# Nanobody replacements at the CyaY interface

Target, the iron-sulfur cluster assembly protein CyaY from Alteromonadales: MQDHEYHEIAEATIWAIEAAFENTGIDIDSECDGDMLEITFPNRTVMVINKQPPLQQIWVATKFNGHHFEYRDGQWIDNRTGAELWQLLTESGSKQAEQDLTLDAQS

Starting nanobody (VHH): DVQLQESGGGLVQAGGSLRLSCAASGSTSNILVMGWWRQAPGKEREFVARITSNGKTKLADSVKGRFTISIDSAENTLALQMNRLKPEDTAVYYCFAADTRLYWGQGTQVTVSS

A model of the two together, with the target as the first chain:
Amino acid sequence: MQDHEYHEIAEATIWAIEAAFENTGIDIDSECDGDMLEITFPNRTVMVINKQPPLQQIWVATKFNGHHFEYRDGQWIDNRTGAELWQLLTESGSKQAEQDLTLDAQS
Amino acid sequence: DVQLQESGGGLVQAGGSLRLSCAASGSTSNILVMGWWRQAPGKEREFVARITSNGKTKLADSVKGRFTISIDSAENTLALQMNRLKPEDTAVYYCFAADTRLYWGQGTQVTVSS
Repeated sequence: MQDHEYHEIAEATIWAIEAAFENTGIDIDSECDGDMLEITFPNRTVMVINKQPPLQQIWVATKFNGHHFEYRDGQWIDNRTGAELWQLLTESGSKQAEQDLTLDAQS
Repeated sequence: DVQLQESGGGLVQAGGSLRLSCAASGSTSNILVMGWWRQAPGKEREFVARITSNGKTKLADSVKGRFTISIDSAENTLALQMNRLKPEDTAVYYCFAADTRLYWGQGTQVTVSS
């Protein structure tokens, strides 16, 4: 993937993640500077999503673990577990929010 | 899927204005973000502006105060109002949209003459 394509795809993905969490209606706080998104949940735990341009990855640090996503066939896939990004965000986000979340998963 | 079609590009004199539109069609109910990137000849694509499904906007520093982004939710039509255009704004402007996937338009040319 060319470097400019990575930045376009990764930044659009991070903005979509921020919007999805805001659309849940739960009392979260988010800060985004274009390269990093930090989400603070009502129980004060944190999730961080950031770009890793040298590896062309998105990294997600949850309360539970760190995850490294590679872009494959229109999806972000965890290079260790094979999990899809939006599935991980939903699972870990629901645990940190202490309620079931819907993040507009792909059909 | 989502399909995006840009319109409104063209040739304009420096100091002038243009309004770009991007019509979204297909499975549009889950769109979270729409926005614009641009690419000048020989340069990398750069972010211009985006708007979220709840109306929050962000603009690149180079266009703040000159460009305005909006969405007509009744028509799923994204707009970029470009005022006080400069030759440096000359580029192909690409509409984008995101749900859990990303979609790109074909681009529309904006040319600002001095």

The site centred on the target's helical stretch from Glu8 to Asn23, with Trp86 nearby. The nanobody met it with all three CDR loops and several framework residues. Numbering is sequential along each chain, rather than by an antibody scheme.

All structures, and all verdicts on binding, were computed rather than measured. Each mutant was built from, and compared with, the current lead, initially the starting nanobody.

## T100Y

Thr100 in CDR3 rested against target Trp86 and shared a backbone hydrogen bond with it. With T100Y, the binder was predicted to bind less tightly. Tyrosine kept the contact but lost the hydrogen bond, perhaps because its long ring displaced the loop.

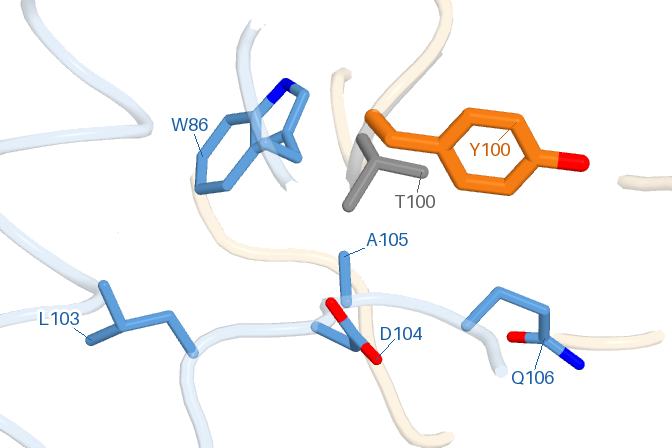
T100Y near target Trp86 and Leu103 to Gln106, with the old side chain gray, the new one orange and target residues blue. In every panel, a dashed line is a polar contact in that particular model; the text goes by what most predictions agree on, which may be fewer bonds.

## F96M

Phe96, at the base of CDR3, touched target Ala12 and Trp15. When F96M was made, predicted binding stayed about level, and the lead was unchanged. Methionine reached only Ala12, suggesting that this position's contact with Trp15 was dispensable.

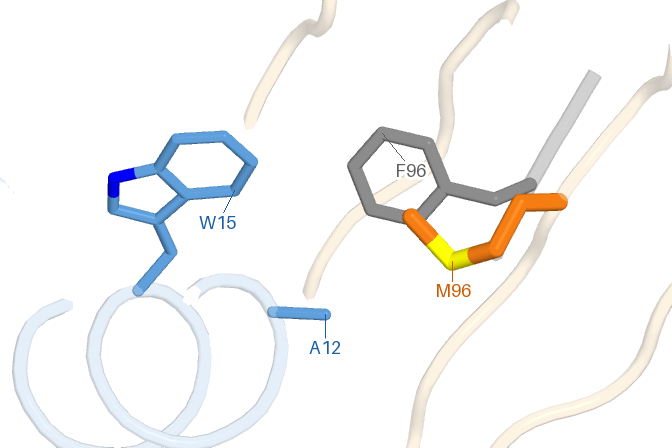
F96M beside target Ala12 and Trp15.

## T100V, R101D and L102M

In CDR3, Thr100 bonded to target Trp86, Arg101 grazed Gly74 and Gln75, and Leu102 covered Ile9 and Ala12. For this triple replacement, computed binding fell sharply. Val100 touched target Trp86 and Gln106 without the hydrogen bond, while Met102 kept leucine's partners. Asp101 added negative charge near an acidic target, a plausible cost, although no replacement was isolated.

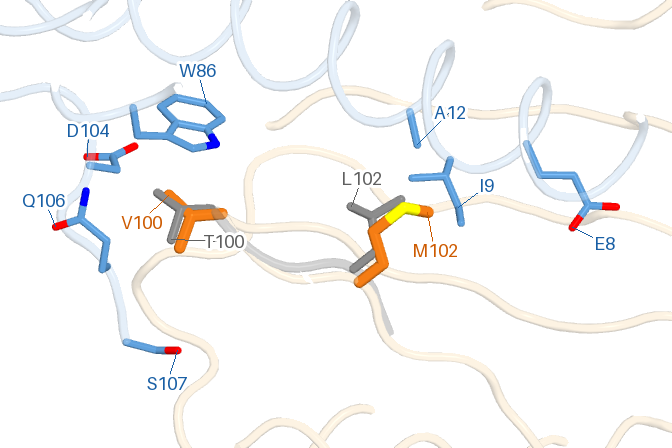
T100V and L102M with target Glu8, Ile9, Ala12, Trp86 and Gln106.

## L32F, R50I and D99T

Leu32 in CDR1 lay across target Ala16, Ala19 and Ala20. Arg50 in CDR2 leaned on target Trp15, and Asp99 in CDR3 brushed Ala16 and Trp86. The mutant bearing L32F, R50I and D99T fell far behind the current lead in predicted binding. It could not be placed reliably on the target, so contacts offered no explanation.

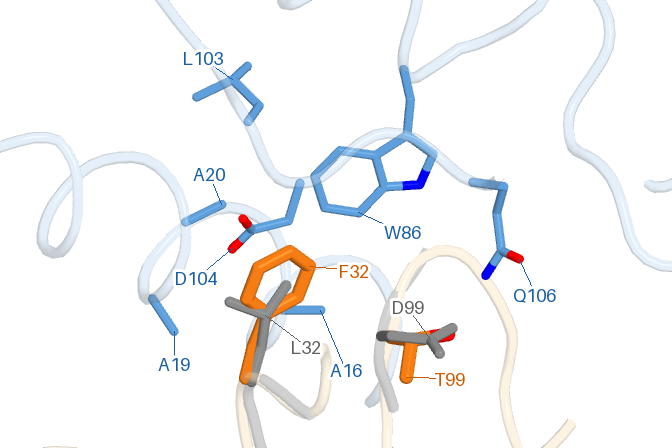
L32F and D99T, laid onto the earlier design's pose, near target Ala16, Ala19, Ala20 and Trp86.

## V33I

Val33 in CDR1 sat against target Trp15 and Ala16. With V33I, the modelled binder held the target much less tightly. Isoleucine kept both partners, but neighbouring Leu32 left target Ala16 and Ala19 for Asp104. The binder's Asn54 switched its hydrogen bond from target Glu22 to Asn23, and its Lys58 reached Trp15. One extra carbon apparently sufficed to shift the binder on the helix.

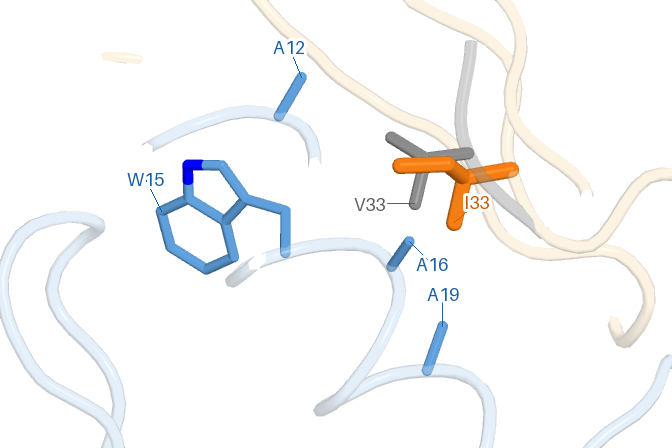
V33I among target Ala12, Trp15, Ala16 and Ala19.

## L32Q, D99G and R101L

Leu32 covered the target's alanine patch, while Asp99 and Arg101 made only glancing contacts. When all three were replaced, predicted binding dropped steeply. No dependable pose emerged. A polar glutamine may have suited the alanines poorly, and glycine may have loosened CDR3, but the effects could not be separated.

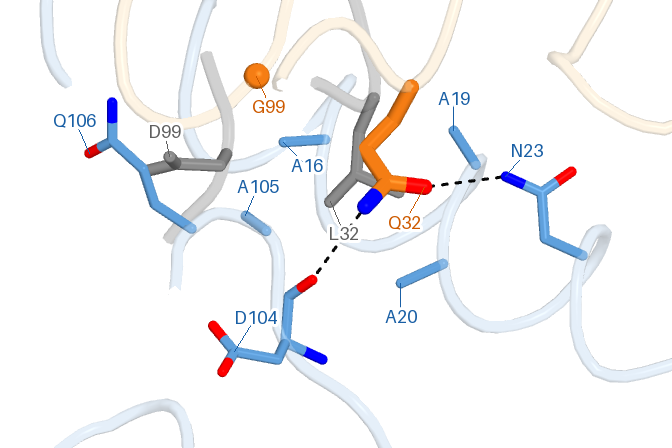
L32Q and D99G near target Ala16, Ala19, Ala20 and Asn23.

## K56R

Lys56 in CDR2 lay against target Glu22 and formed a salt bridge with it. For K56R, computed binding held roughly steady, and the lead kept lysine. Arginine preserved the bridge with less close packing, so either positive side chain seemed adequate.

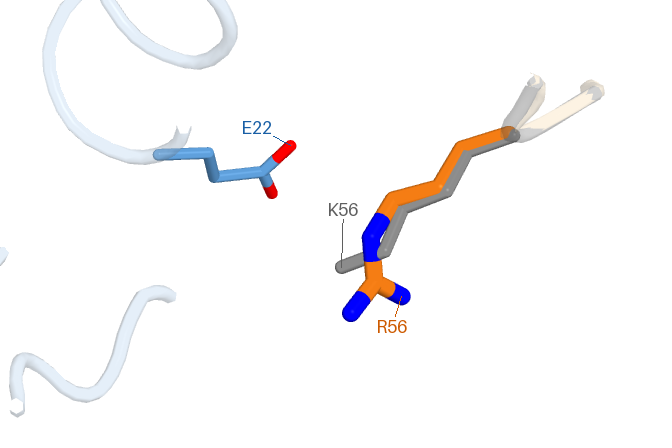
K56R beside target Glu22.

## V33Y

Val33 still bordered target Trp15 and Ala16. The mutant bearing V33Y was predicted to perform far below the current lead. Tyrosine added contact with target Ala19 and a hydrogen bond to the Ala12 backbone, and the binder's Arg50 bridged to Glu22. As with isoleucine, however, Leu32 lost target Ala16 and Ala19, and Asn54 lost its bond to Glu22. Extra bulk here probably cost more than new contacts repaid.

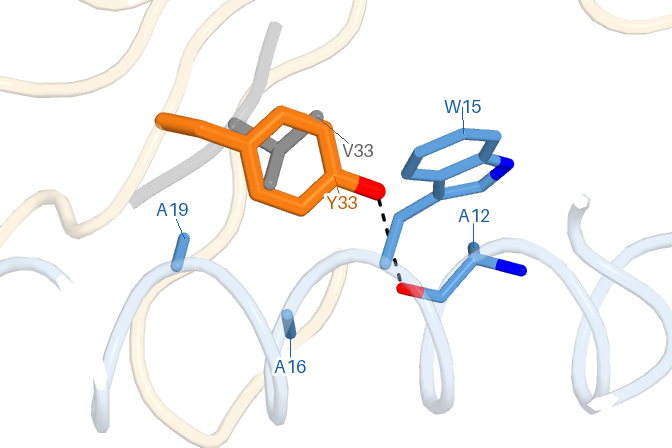
V33Y among target Ala12, Trp15, Ala16 and Ala19.

## T52S

Thr52 in CDR2 pressed against target Ala19. With T52S, the binder was predicted to bind more tightly, and this mutant became the current lead. Serine only skimmed target Ala19 and Glu22, so added contact there did not explain the gain. Removing a methyl group may have let the loop settle more comfortably.

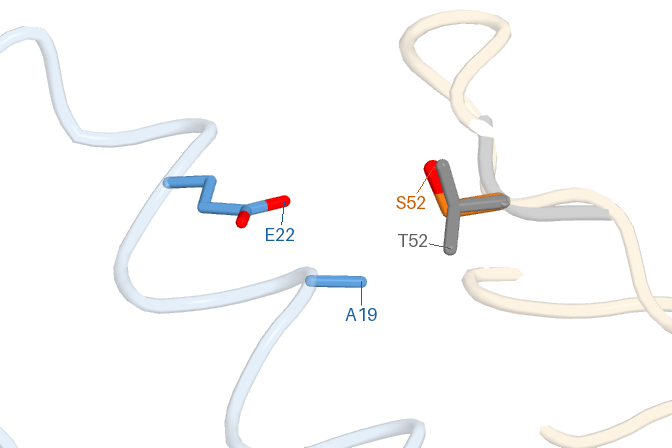
T52S near target Ala19 and Glu22.

## F96S, D99P and L102R

In this lead's CDR3, Phe96 touched target Trp15, Asp99 grazed Ala16 and Trp86, and Leu102 covered Ile9 and Ala12. When F96S, D99P and L102R were made together, expected binding went down greatly. The pose was too uncertain to interpret. Two hydrophobic side chains had gone and proline constrained the loop, any of which might have mattered.

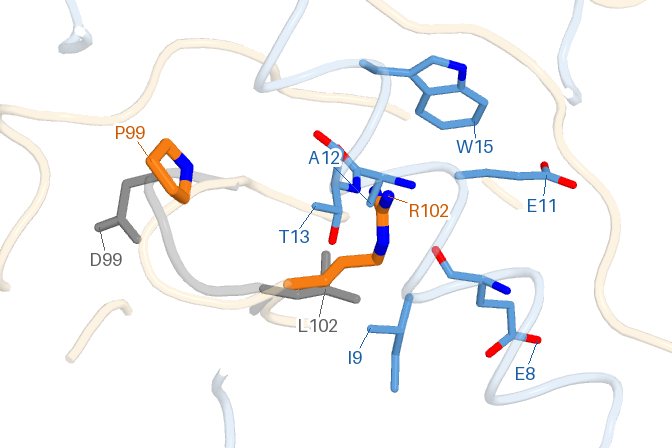
L102R and D99P, laid onto the earlier design's pose, near target Ile9, Ala12 and Trp15.

## L102P

Leu102 spanned target Ile9 and Ala12. For L102P alone, predicted binding went down. Proline reached only Ile9. The binder's Arg50 gained salt bridges to target Glu18 and Glu22, but Leu32 lost Ala19, Trp37 lost Trp15, and Asn54 lost its bond to Glu22. The short, rigid residue seemed to unsettle packing well beyond its own position.

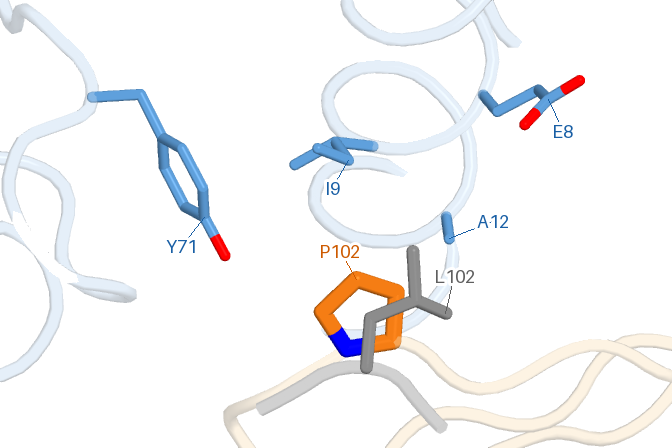
L102P with target Glu8, Ile9, Ala12 and Tyr71.

## I31L, R50G and S52I

Ile31 in CDR1 brushed target Ala105, Arg50 leaned on Trp15, and Ser52 skimmed Ala19 and Glu22. The mutant bearing I31L, R50G and S52I trailed the current lead widely in predicted binding. Leu31 found no lasting partner, and Gly50 hardly reached target Trp15. Ile52 and Lys58 moved against that tryptophan while Trp37 lost it. Disturbed packing around it was a plausible cause, though no single replacement could be blamed.

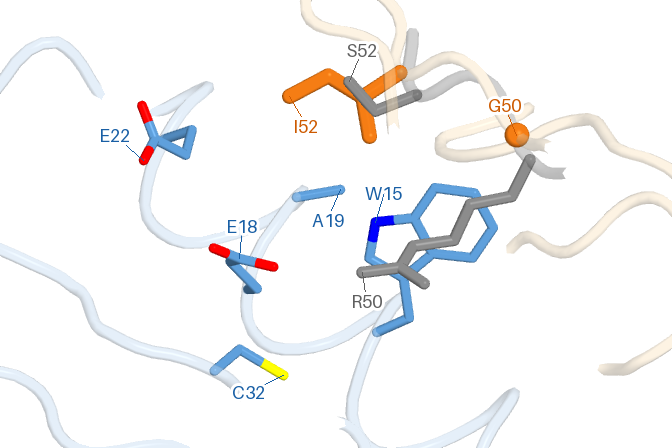
S52I and R50G near target Trp15, Glu18, Ala19 and Glu22.

## L32S, R50Q and F96Y

Leu32 now touched target Trp86, Asp104 and Ala105 as well as Ala16, Ala19 and Ala20. Arg50 and Phe96 both met target Trp15. With L32S, R50Q and F96Y, modelled binding was much weaker. The mutant had no trustworthy placement. Serine probably could not fill leucine's hydrophobic niche, but the other replacements may also have contributed.

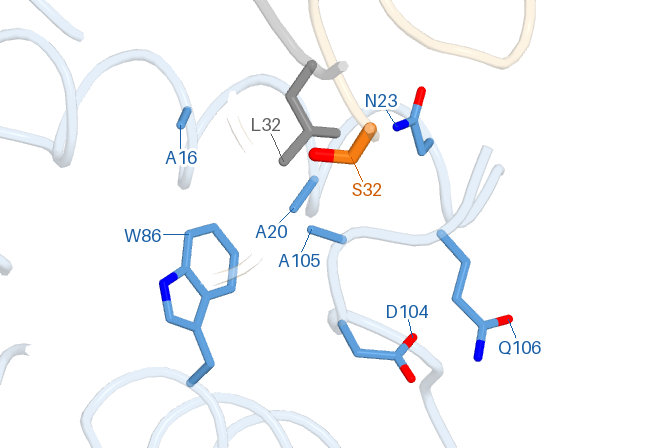
L32S near target Ala16, Ala20, Trp86, Asp104 and Ala105.

## R50K

Arg50 lay against the ring of target Trp15. When R50K was made, predicted binding declined. Lysine kept both the charge and the contact, so neither accounted for the loss. Arginine's flat guanidinium group may simply have fitted the indole ring better.

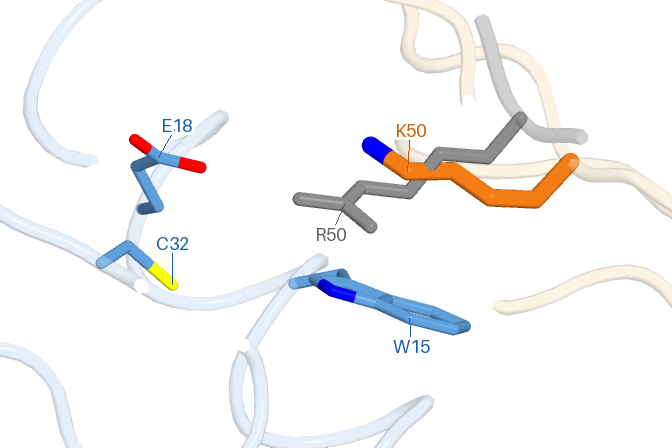
R50K with target Trp15, Glu18 and Cys32.

## T100H

In the current lead, Thr100 touched target Trp86 without the earlier hydrogen bond. For T100H, computed binding went up, and the mutant became the new lead. Histidine kept the contact, restored the backbone bond to Trp86 and added a hydrogen bond to the backbone of target Leu103. Its compact, polar ring apparently reached a partner that threonine and the longer tyrosine had missed.

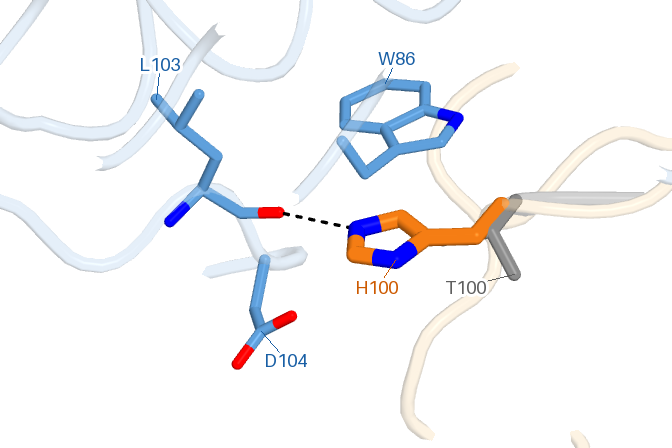
T100H with target Trp86, Leu103 and Asp104.

## K56R alongside Ser52 and His100

Lys56 still rested on target Glu22 and paired with its charge. The mutant bearing K56R was predicted to perform much like the current lead, and it was not carried forward. Arginine bridged to both target Glu18 and Glu22 this time. An additional salt bridge may be worth little where water competes for the charges.

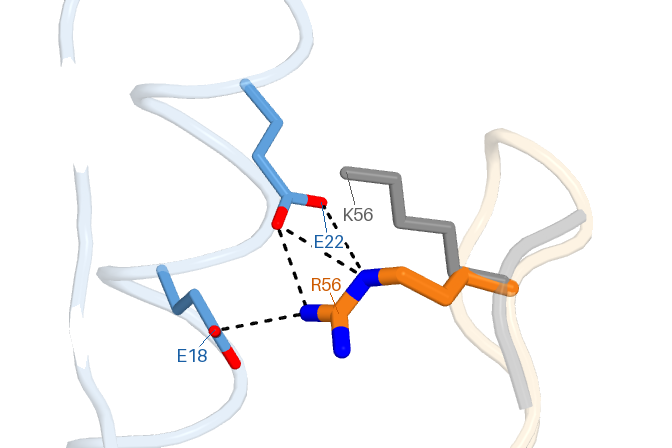
K56R with target Glu18 and Glu22.

## S29G, A98I and D99E

Ser29 in CDR1 grazed target Ala105. In CDR3, Ala98 just reached target Ala12 and Ala16, and Asp99 brushed Ala16 and Trp86. With S29G, A98I and D99E, the binder was predicted to bind more tightly, and all three entered the lead.

Ile98 settled against target Ala12, Thr13 and Ala16, while Gly29 and Glu99 remained peripheral. The gain came despite Val33 losing target Ala16, Arg45 packing less against Glu8, and His100 losing its backbone bond to Trp86. Filling space over the helix was a plausible reason, but A98I was never tested alone.

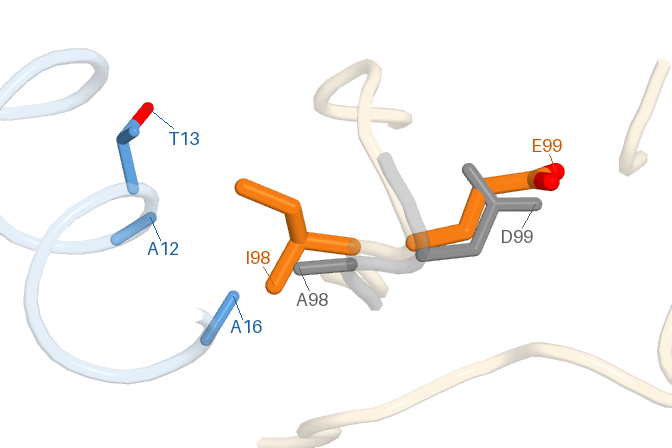
A98I and D99E near target Ala12, Thr13 and Ala16.

## L32F, I98V and L102I

Leu32 occupied its niche between the target's alanines and Trp86. Ile98 covered target Ala12, Thr13 and Ala16, and Leu102 covered Ile9 and Ala12. When L32F, I98V and L102I were combined, expected binding went down. Phe32 kept most of leucine's partners, but Val98 retained only Ala16. Ile102 left the helix for target Tyr71 and Gly74, forming a backbone hydrogen bond with the latter. Thinner coverage of the helix may have caused the decline.

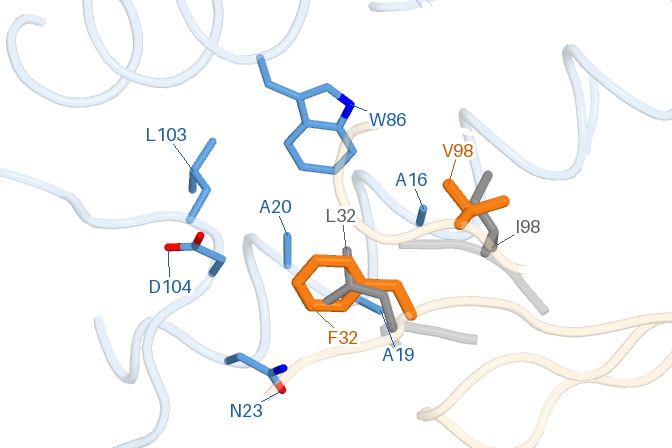
L32F and I98V near target Ala16, Ala19, Ala20 and Trp86.

## R50S

Arg50 still leaned on target Trp15. For R50S, predicted binding fell. Serine made no sustained contact with the target, and the binder's Lys58 moved against Trp15 without making up the loss. Together with R50K, this suggested that arginine's reach and shape both mattered.

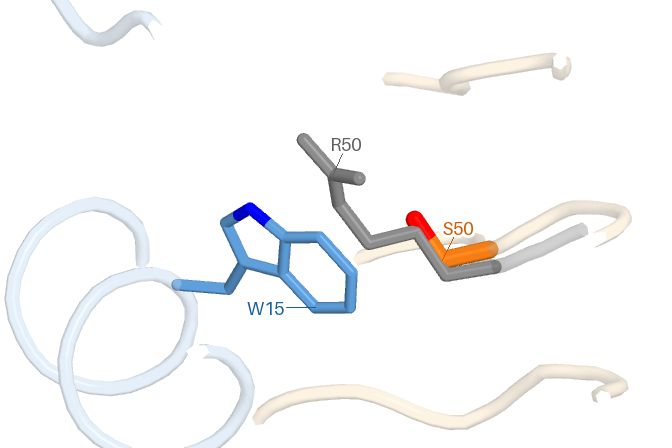
R50S beside target Trp15.

## The final design

The best design overall carried S29G, T52S, A98I, D99E and T100H. Its predicted binding was far better than that of the starting nanobody, and its interface was modelled with confidence.

Final sequence: DVQLQESGGGLVQAGGSLRLSCAASGSTGNILVMGWWRQAPGKEREFVARISSNGKTKLADSVKGRFTISIDSAENTLALQMNRLKPEDTAVYYCFAIEHRLYWGQGTQVTVSS

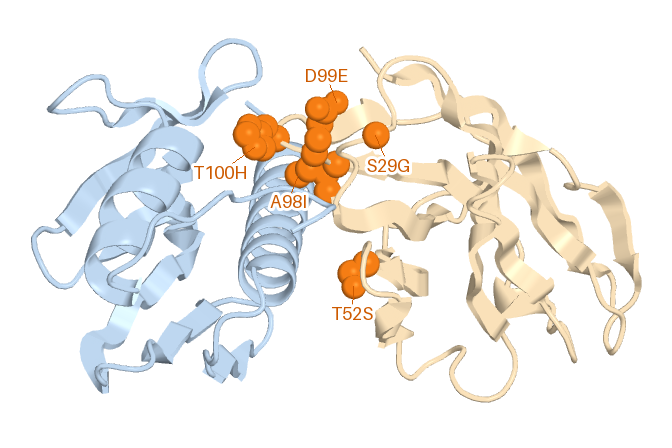
The final complex, with the target pale blue, the binder pale orange and side chains that differ from the start as orange spheres.

## What CyaY wanted from a binder

The predictions favored close hydrophobic coverage of the target helix. The binder's Leu32 lay over target Ala16, Ala19 and Ala20, Ile98 over Ala12, Thr13 and Ala16, and Leu102 over Ile9 and Ala12. Evidence for the first two came from contacts and combined replacements only.

Target Trp15 was surrounded by the binder's Val33, Trp37, Phe47, Arg50 and Phe96. The models preferred valine to larger residues at position 33 and arginine to lysine or serine at 50, while position 96 tolerated methionine. Small serine was favored at 52, and histidine at 100 beside target Trp86.

Polar contacts lined the edges. The binder's Arg45 paired with target Glu8, Ser53 with Asn23, and Asn54 and Lys56 with Glu22. Either lysine or arginine served at 56.

The predictions argued against added bulk at 33, tyrosine at 100 and proline at 102. Every combination that replaced Leu32 or Arg50 also lost ground. New hydrogen bonds and salt bridges did not rescue predicted binding when they came with poorer packing on the helix.